Q: The target is a pyridoxamine 5'-phosphate oxidase family protein from Desulfobulbaceae: MQLEQYFATTKGTGVFATCDGKGEVNTAIYGRPHVQSRDEVVFIMLDRRSHANLADNPHACYLFLEEGKAYQGVRLYLTFLDESTDQERIRAMSRRPKRPDEGEQERKFLVRFRVDKALNLLGGERKELE

The starting design is a 77-residue minibinder: GSSSSFSLTFPADAFAKFDLSKLKGKSLQEANQILARAFAEAYRAAGKKVTKVNTEPEANEDDPDFTEEAFEKAFRS

Here is the predicted structure of the unmutated complex.
């Protein structure tokens, strides 16, 4: 099963882990990425520590825990590629329905990553997520 | 090829030894803290210095299936 089909058909919760260049580890609760291709994903990120850390350290790990299946899921090892602040594109891609009035939202970034490895939550490499 | 040499990666088996049963009965915020410590431990086991561990509540609002109920279902026994 390819990553695109996996995340399209599998619900769950994720943790996005980053570290800056000085050894500060940060984790944040993140929903599913948007899969662009076999080895590229995009996250919509706020301008918080996870996003800021990518300037010092382009590597991240996303741990995904499948709903209803204890100890099942995937780990994605990621490398930052580039980002966009095109708010129209971000809105069009977002899975979340608009809310009528949250005021002007916090600035969002469309952050693109290469998927270096996809592993089972427990155990080894999972090259055939197809 | 930047002016920086700070590129660091997590080891491939970083969570192989992490006991995910510790997430049972935890709120989403508690689970995030537990996972942050687990990442820090894995980072240290890979020989990297950890100076601080931070967590952020809900930093990605993009997924309508991302709810506390969905998280709790994943970890109920």
């Amino acid at each position: 099963m390819q990553l695109e089909q996996y995340f399209a058909t599998t619900k769950g919760t994720g943790v996005f882990a980053t570290c800056d260049g000085k050894g500060e580890v940060n984790t944040a609760i993140y929903g599913r990425p948007h899969v662009q291709s076999r080895d590229e994903v995009v996250f919509i990120m706020l301008d918080r520590r996870s996003h800021a850390n990518l300037a010092d350290n382009p590597h991240a790990c996303y741990l995904f825990l499948e709903e209803g299946k204890a100890y099942q899921g995937v780990r994605l090892y990621l490398t930052f590629l580039d980002e966009s602040t095109d708010q129209e594109r971000i809105r069009a891609m977002s899975r979340r329905p608009k809310r009528p009035d949250e005021g002007e939202q916090e600035r969002k970034f469309l952050v693109r990553f290469r998927v270096d490895k996809a592993l089972n939550l427990l155990g080894g490499e999972r090259k055939e997520l197809e | 090829g930047s002016s920086s040499s700070f590129s660091l990666t997590f080891p491939a088996d970083a969570f192989a030894k992490f006991d995910l049963s510790k997430l049972k009965g935890k709120s989403l915020q508690e689970a995030n803290q537990i996972l942050a410590r687990a990442f820090a431990e894995a980072y240290r086991a890979a020989g990297k210095k950890v100076t601080k561990v931070n967590t952020e509540p809900e930093a990605n609002e993009d997924d309508p299936d991302f709810t506390e109920e969905a998280f709790e279902k994943a970890f109920r026994s």

Where do they meet?

A: A binder strand pairs with the target strand at V25 and T27. The binder's helices and opening loop cover nonpolar target residues, including V15, L63 and L65, while a later loop reaches the target's basic R32 and R95. All structures and binding effects here come from computation rather than measurement.

Q: What does the binder swap N60S do to affinity for the target?

A: It leaves predicted affinity alone. Serine is a shorter polar residue, but it rests against target Y30 from this loop as asparagine does. The starting design remains the running best.

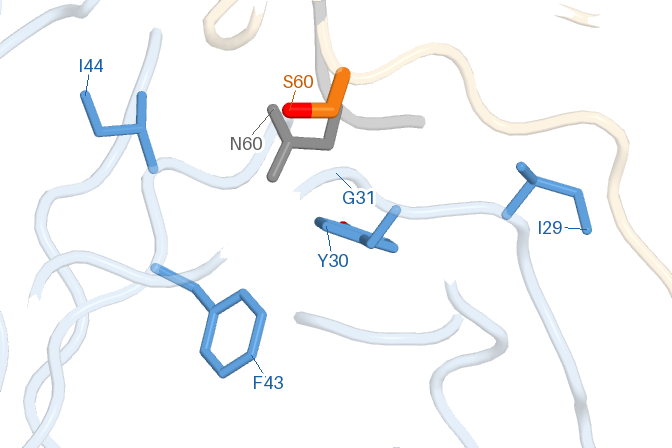
N60S near target I29, Y30 and G31, with the old side chain gray, the new one orange and target residues blue. Only one of the repeated predictions is pictured each time, with dashes for its possible hydrogen bonds; the text counts only contacts that most of the models share.

Q: Would the A12I design bind better or worse than the running best?

A: Neither; it is predicted to bind about the same, and is set aside. This loop residue trades backbone hydrogen bonds to target R75 and Y77 for packing against Y77, K117 and L119, perhaps an even exchange.

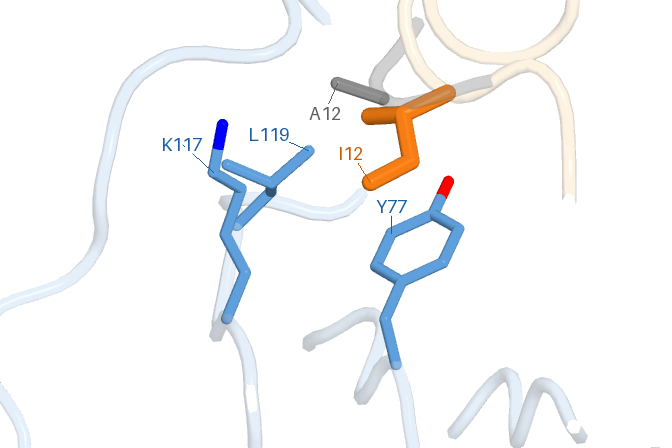
A12I beside target Y77, K117 and L119.

Q: Is the binder worse after F18V and K49A?

A: No, modelled binding is about the same, and neither swap is kept. Both sit in loops. Position 18 has no lasting target contact and 49 only grazes target G23, before and after, so there seems little to lose.

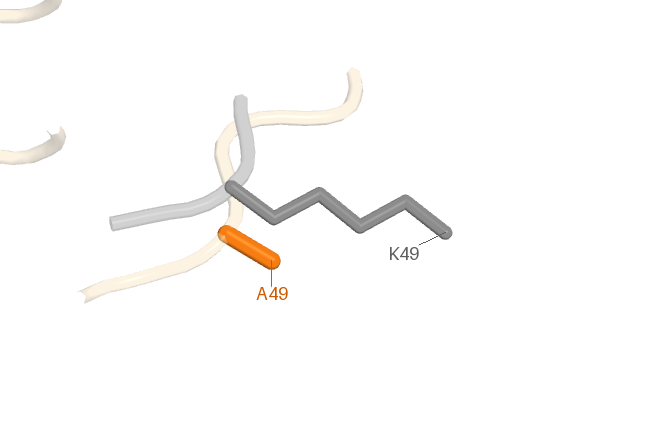
The binder's K49A swap.

Q: What do E61Q and D63W do to affinity?

A: They reduce predicted affinity and are dropped. In the binder's loop, Q61 meets target I44 instead of brushing R96. W63 lies against target R99, giving up aspartate's salt bridge and hydrogen bond with R32, and the binder shifts position. Removing acids beside a basic patch may be the cost, but the swaps' effects can't be separated.

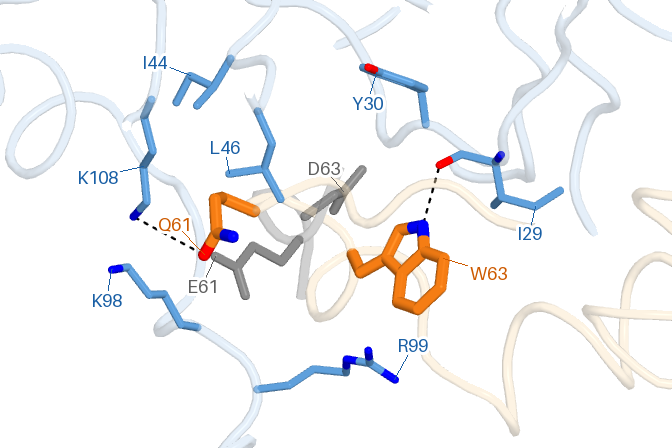
E61Q and D63W with target Y30, I44 and R99.

Q: Would the L20Q design bind better or worse?

A: Worse, by prediction, so leucine stays. From its loop it nestles against target Y71, L121 and L122, whereas glutamine only skims L65 and Y71. A polar amide probably suits this greasy patch poorly.

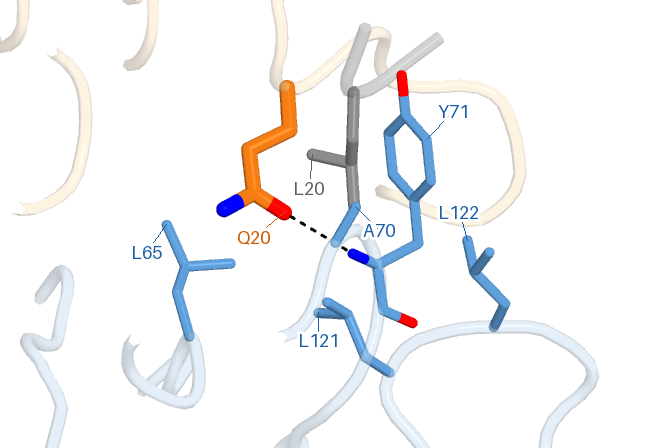
L20Q among target L65, Y71, L121 and L122.

Q: Is the binder worse after F39M and F75D?

A: Yes, it is expected to bind worse, and both are dropped. In the first helix, methionine keeps target A17 and adds V15 but loses T27 and C61. In the second, aspartate loses the ring's contact with target L65. The binder also shifts. Lost aromatic packing at either position could be responsible.

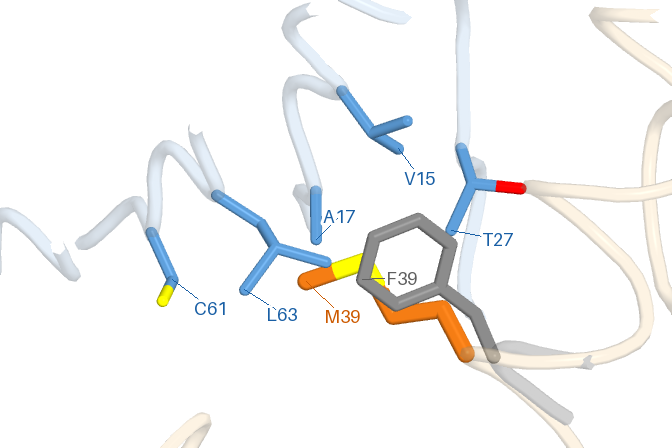
F39M near target V15, A17, T27 and C61, with the old binder laid onto the new pose.

Q: What do F6H and L20Y do to affinity?

A: They raise predicted affinity, making this design the running best. In the opening loop, H6 gives up phenylalanine's contact with target G21. Y20 keeps target Y71, L121 and L122 and adds L65. The broader ring plausibly covers that patch more fully, though neither swap is tested alone.

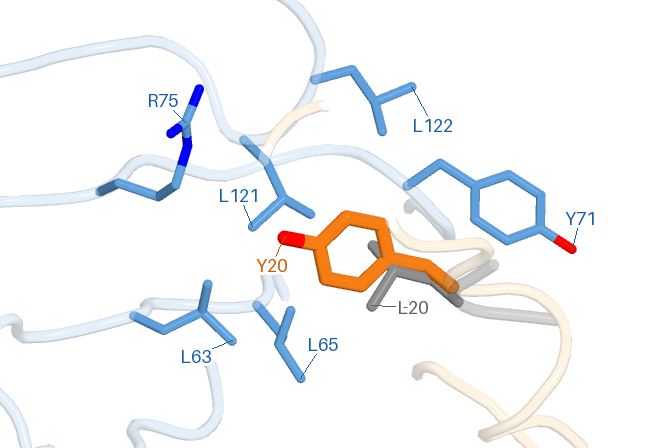
L20Y among target L65, Y71, L121 and L122.

Q: Would a design with V50Y and E61N bind better or worse?

A: Worse than the running best, in the prediction, so both loop swaps go. Valine sits against target V25, while the bulkier tyrosine only brushes K22 and G23. N61 keeps a backbone hydrogen bond to target R96 but loses glutamate's salt bridge with R99, along with its closeness to the like-charged E102. Either swap could be at fault.

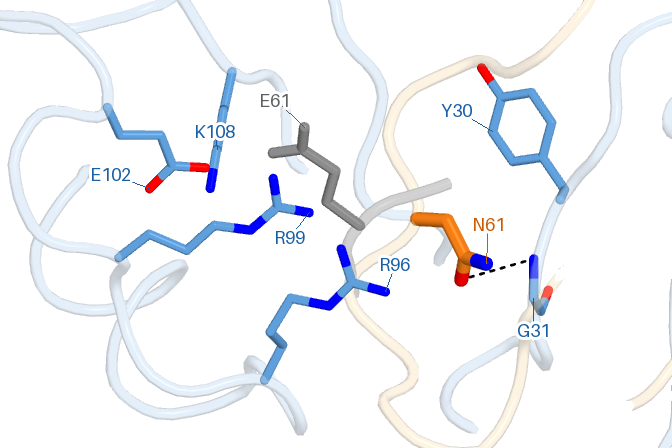
E61N near target R96, R99 and E102.

Q: Is the binder worse after D65R?

A: No, it is predicted to bind better and becomes the running best. Aspartate in the second helix forms salt bridges with target K11 and R32, while arginine makes no lasting contact, so the local contacts don't explain the gain. Elsewhere, the backbone of binder A14 gains hydrogen bonds to target R75 and Y77, which may reflect a wider adjustment.

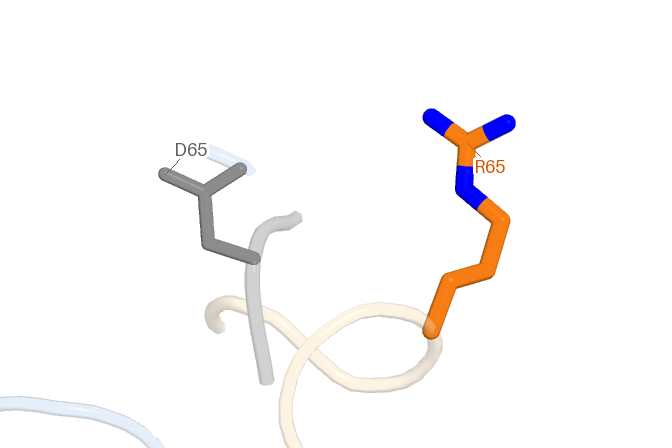
D65R, with the old binder laid onto the new pose.

Q: What does L35R do to affinity?

A: It sharply reduces predicted affinity and is dropped. Leucine in the first helix lies against target V15 and L63. With arginine, the binder can't be placed reliably, so its contacts are unknown. Burying a charge against nonpolar side chains is the likely problem.

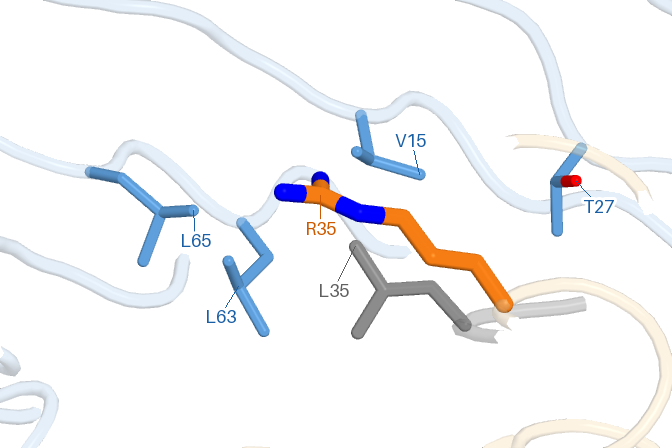
L35R with target V15, T27, L63 and L65.

Q: Would the Y20R design bind better or worse?

A: Far worse, as modelled, so tyrosine stays. Arginine still meets target Y71 and L122, and hydrogen-bonds to the Y71 backbone, but loses L65 and L121. Together with the glutamine result, this suggests the patch needs hydrophobic cover more than another hydrogen bond.

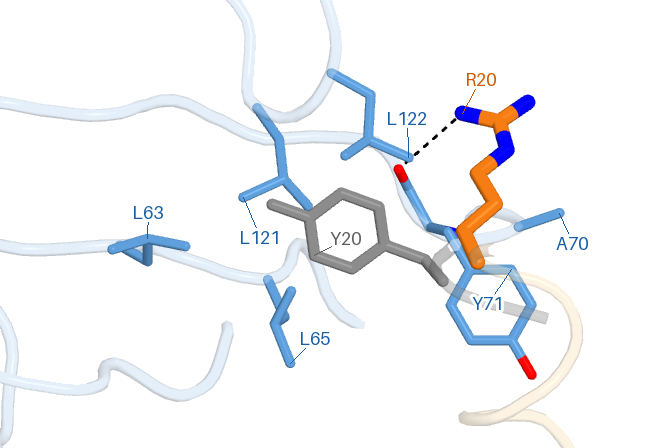
Y20R among target L65, Y71, L121 and L122.

Q: Is the binder worse after S4E and F66L?

A: No, computed binding is about the same, and neither is kept. Loop position 4 has no lasting target contact either way. In the second helix, leucine loses phenylalanine's contact with target K11, which appears dispensable or offset by changes elsewhere.

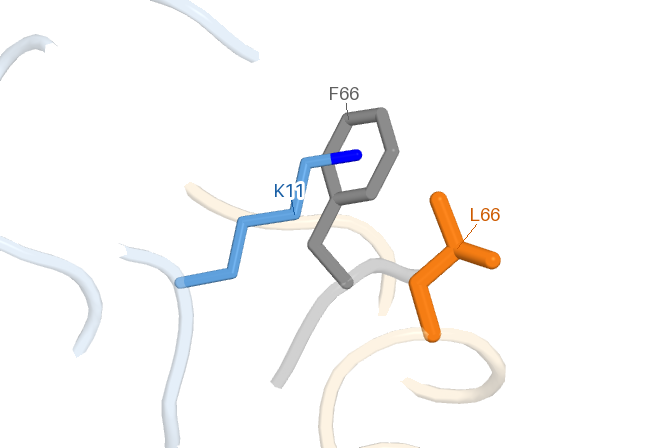
F66L beside target K11.

Q: What do A12P and A70S do to affinity?

A: They leave predicted affinity about level, so the running best stands. Proline moves the loop's backbone hydrogen bond from target Y77 to R75. Serine, in the second helix, keeps alanine's contacts with target G12 and E67 and adds a hydrogen bond to E67, with no evident net benefit.

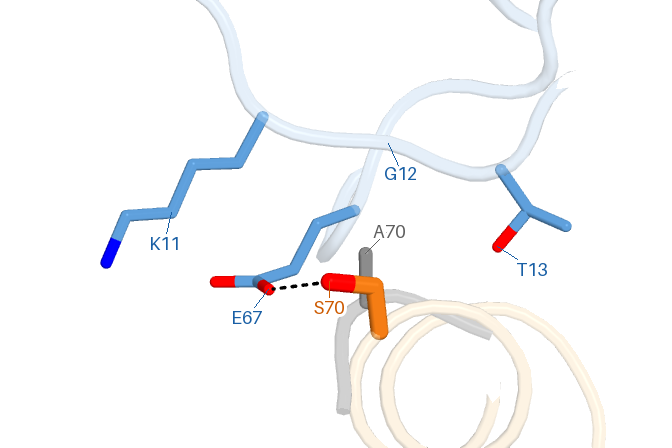
A70S near target G12 and E67.

Q: Would a design with V50Y and E56W bind better or worse?

A: Far worse, by prediction, and both are dropped. Position 50 trades target V25 for E24. On the binder's strand, glutamate hydrogen-bonds to target N26, R49 and S50, whereas tryptophan keeps only the backbone pairing with T27. Binder T51 also loses its bonds to target K22 and G23. Losing this polar network probably hurts, though the blame can't be divided.

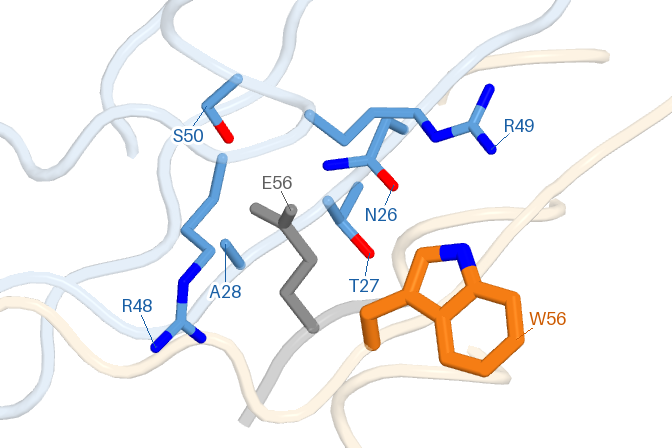
E56W with target N26, T27, R49 and S50.

Q: Is the binder worse after Y43M and P57F?

A: No, it is expected to bind about the same, so the running best is unchanged. Methionine in the first helix touches target C19 as tyrosine does. On the strand, phenylalanine settles against target I29, which proline hardly reaches. Binder A14 loses its bonds to target R75 and Y77, so gains and losses may cancel.

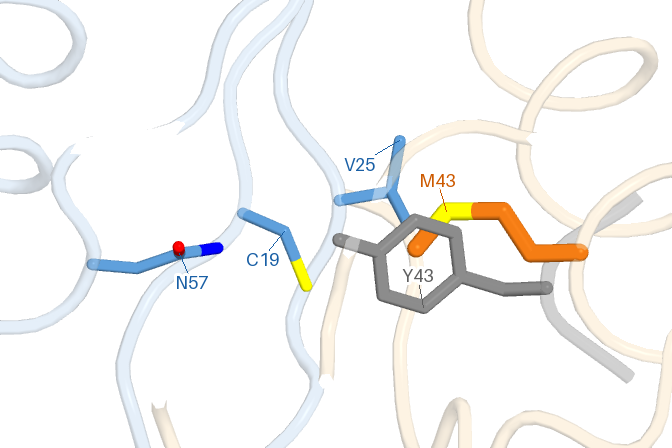
Y43M near target C19, V25 and N57.

Q: What does A70S alone do to affinity?

A: It leaves modelled affinity about the same and isn't adopted. The hydroxyl again adds a hydrogen bond to target E67 while preserving alanine's contacts. That bond may do little more than replace one with water.

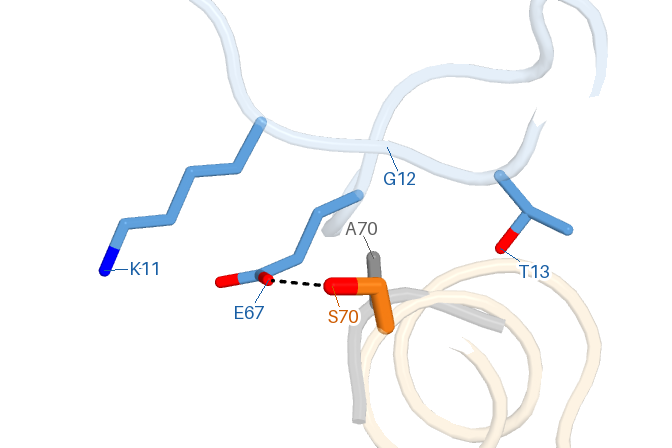
A70S beside target K11, G12, T13 and E67.

Q: Would P57F with A70S bind better or worse?

A: Better, by prediction, and this becomes the running best. F57 gives fuller contact with target I29 than proline, and S70 bonds to target E67. Binder E58 also gains backbone pairing with target I29 and a hydrogen bond to Y30. Proline constrains the backbone, so replacing it may let the strand pair further. Since A70S alone changes little, F57 seems to contribute, but it brings no gain alongside Y43M, so context appears to matter.

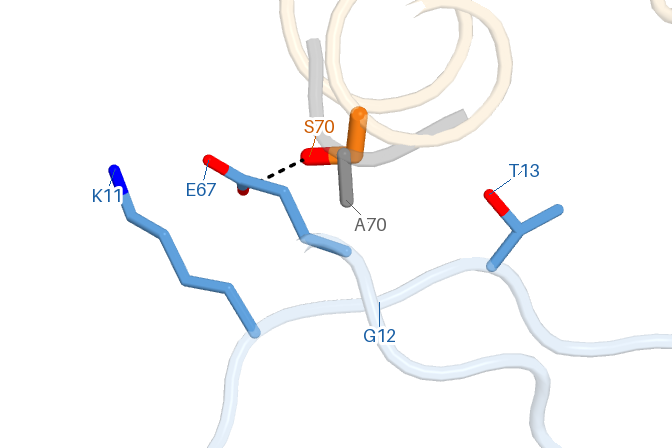
A70S with target G12, T13 and E67.

Q: Is the binder worse after R65D and R76K?

A: Yes, it is predicted to bind worse, and both are dropped. Neither helix position 65 nor loop position 76 holds a target contact before or after, so direct contacts offer no explanation. Binder E61 loses target H34 and I44 while binder D62 picks them up. The result agrees with the earlier preference for R65, though R76K could contribute.

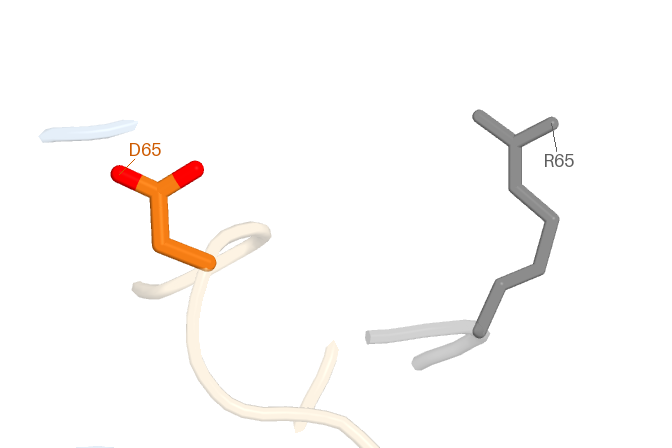
R65D, with the old binder laid onto the new pose.

Q: Which design is best overall?

A: The one carrying F6H, L20Y, P57F, D65R and A70S, which is predicted to bind far better than the start and has a confidently modelled interface: GSSSSHSLTFPADAFAKFDYSKLKGKSLQEANQILARAFAEAYRAAGKKVTKVNTEFEANEDDPRFTEESFEKAFRS

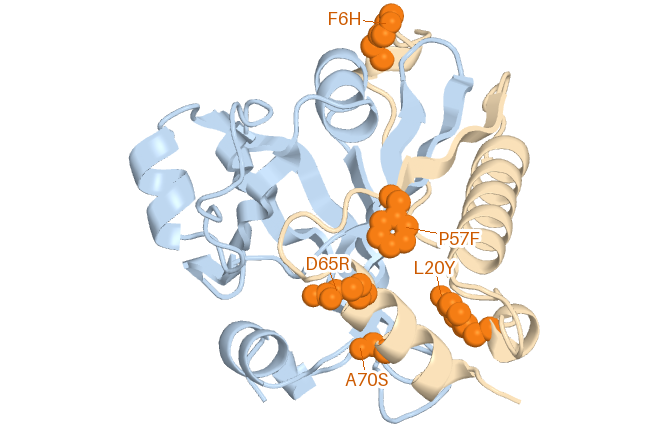
The final complex, with the target pale blue, the binder pale orange and side chains that differ from the start as orange spheres.

Q: What does this target want from a binder?

A: The predictions favor a binder strand, running from about K52 to A59, whose backbone pairs with target V25, T27 and I29. Along it, they favor E56 for polar contacts with target N26 and R49, and F57 against target I29, in combination with a small hydroxyl at binder position 70 beside target E67.

They also favor hydrophobic cover: binder Y20 over target L65, Y71, L121 and L122, binder L35 against target V15 and L63, and aromatic rings at binder positions 39 and 75. Acidic residues in the binder's 61 to 63 loop appear to suit the basic patch, yet arginine is preferred to aspartate at 65, so a salt bridge is no guarantee of benefit.

The clearest things to avoid are arginine at binder position 20 or 35 and glutamine at 20. Paired swaps also argue, less directly, against bulky aromatics at 50 and 56, removing the loop's acids, and giving up the rings at 39 and 75.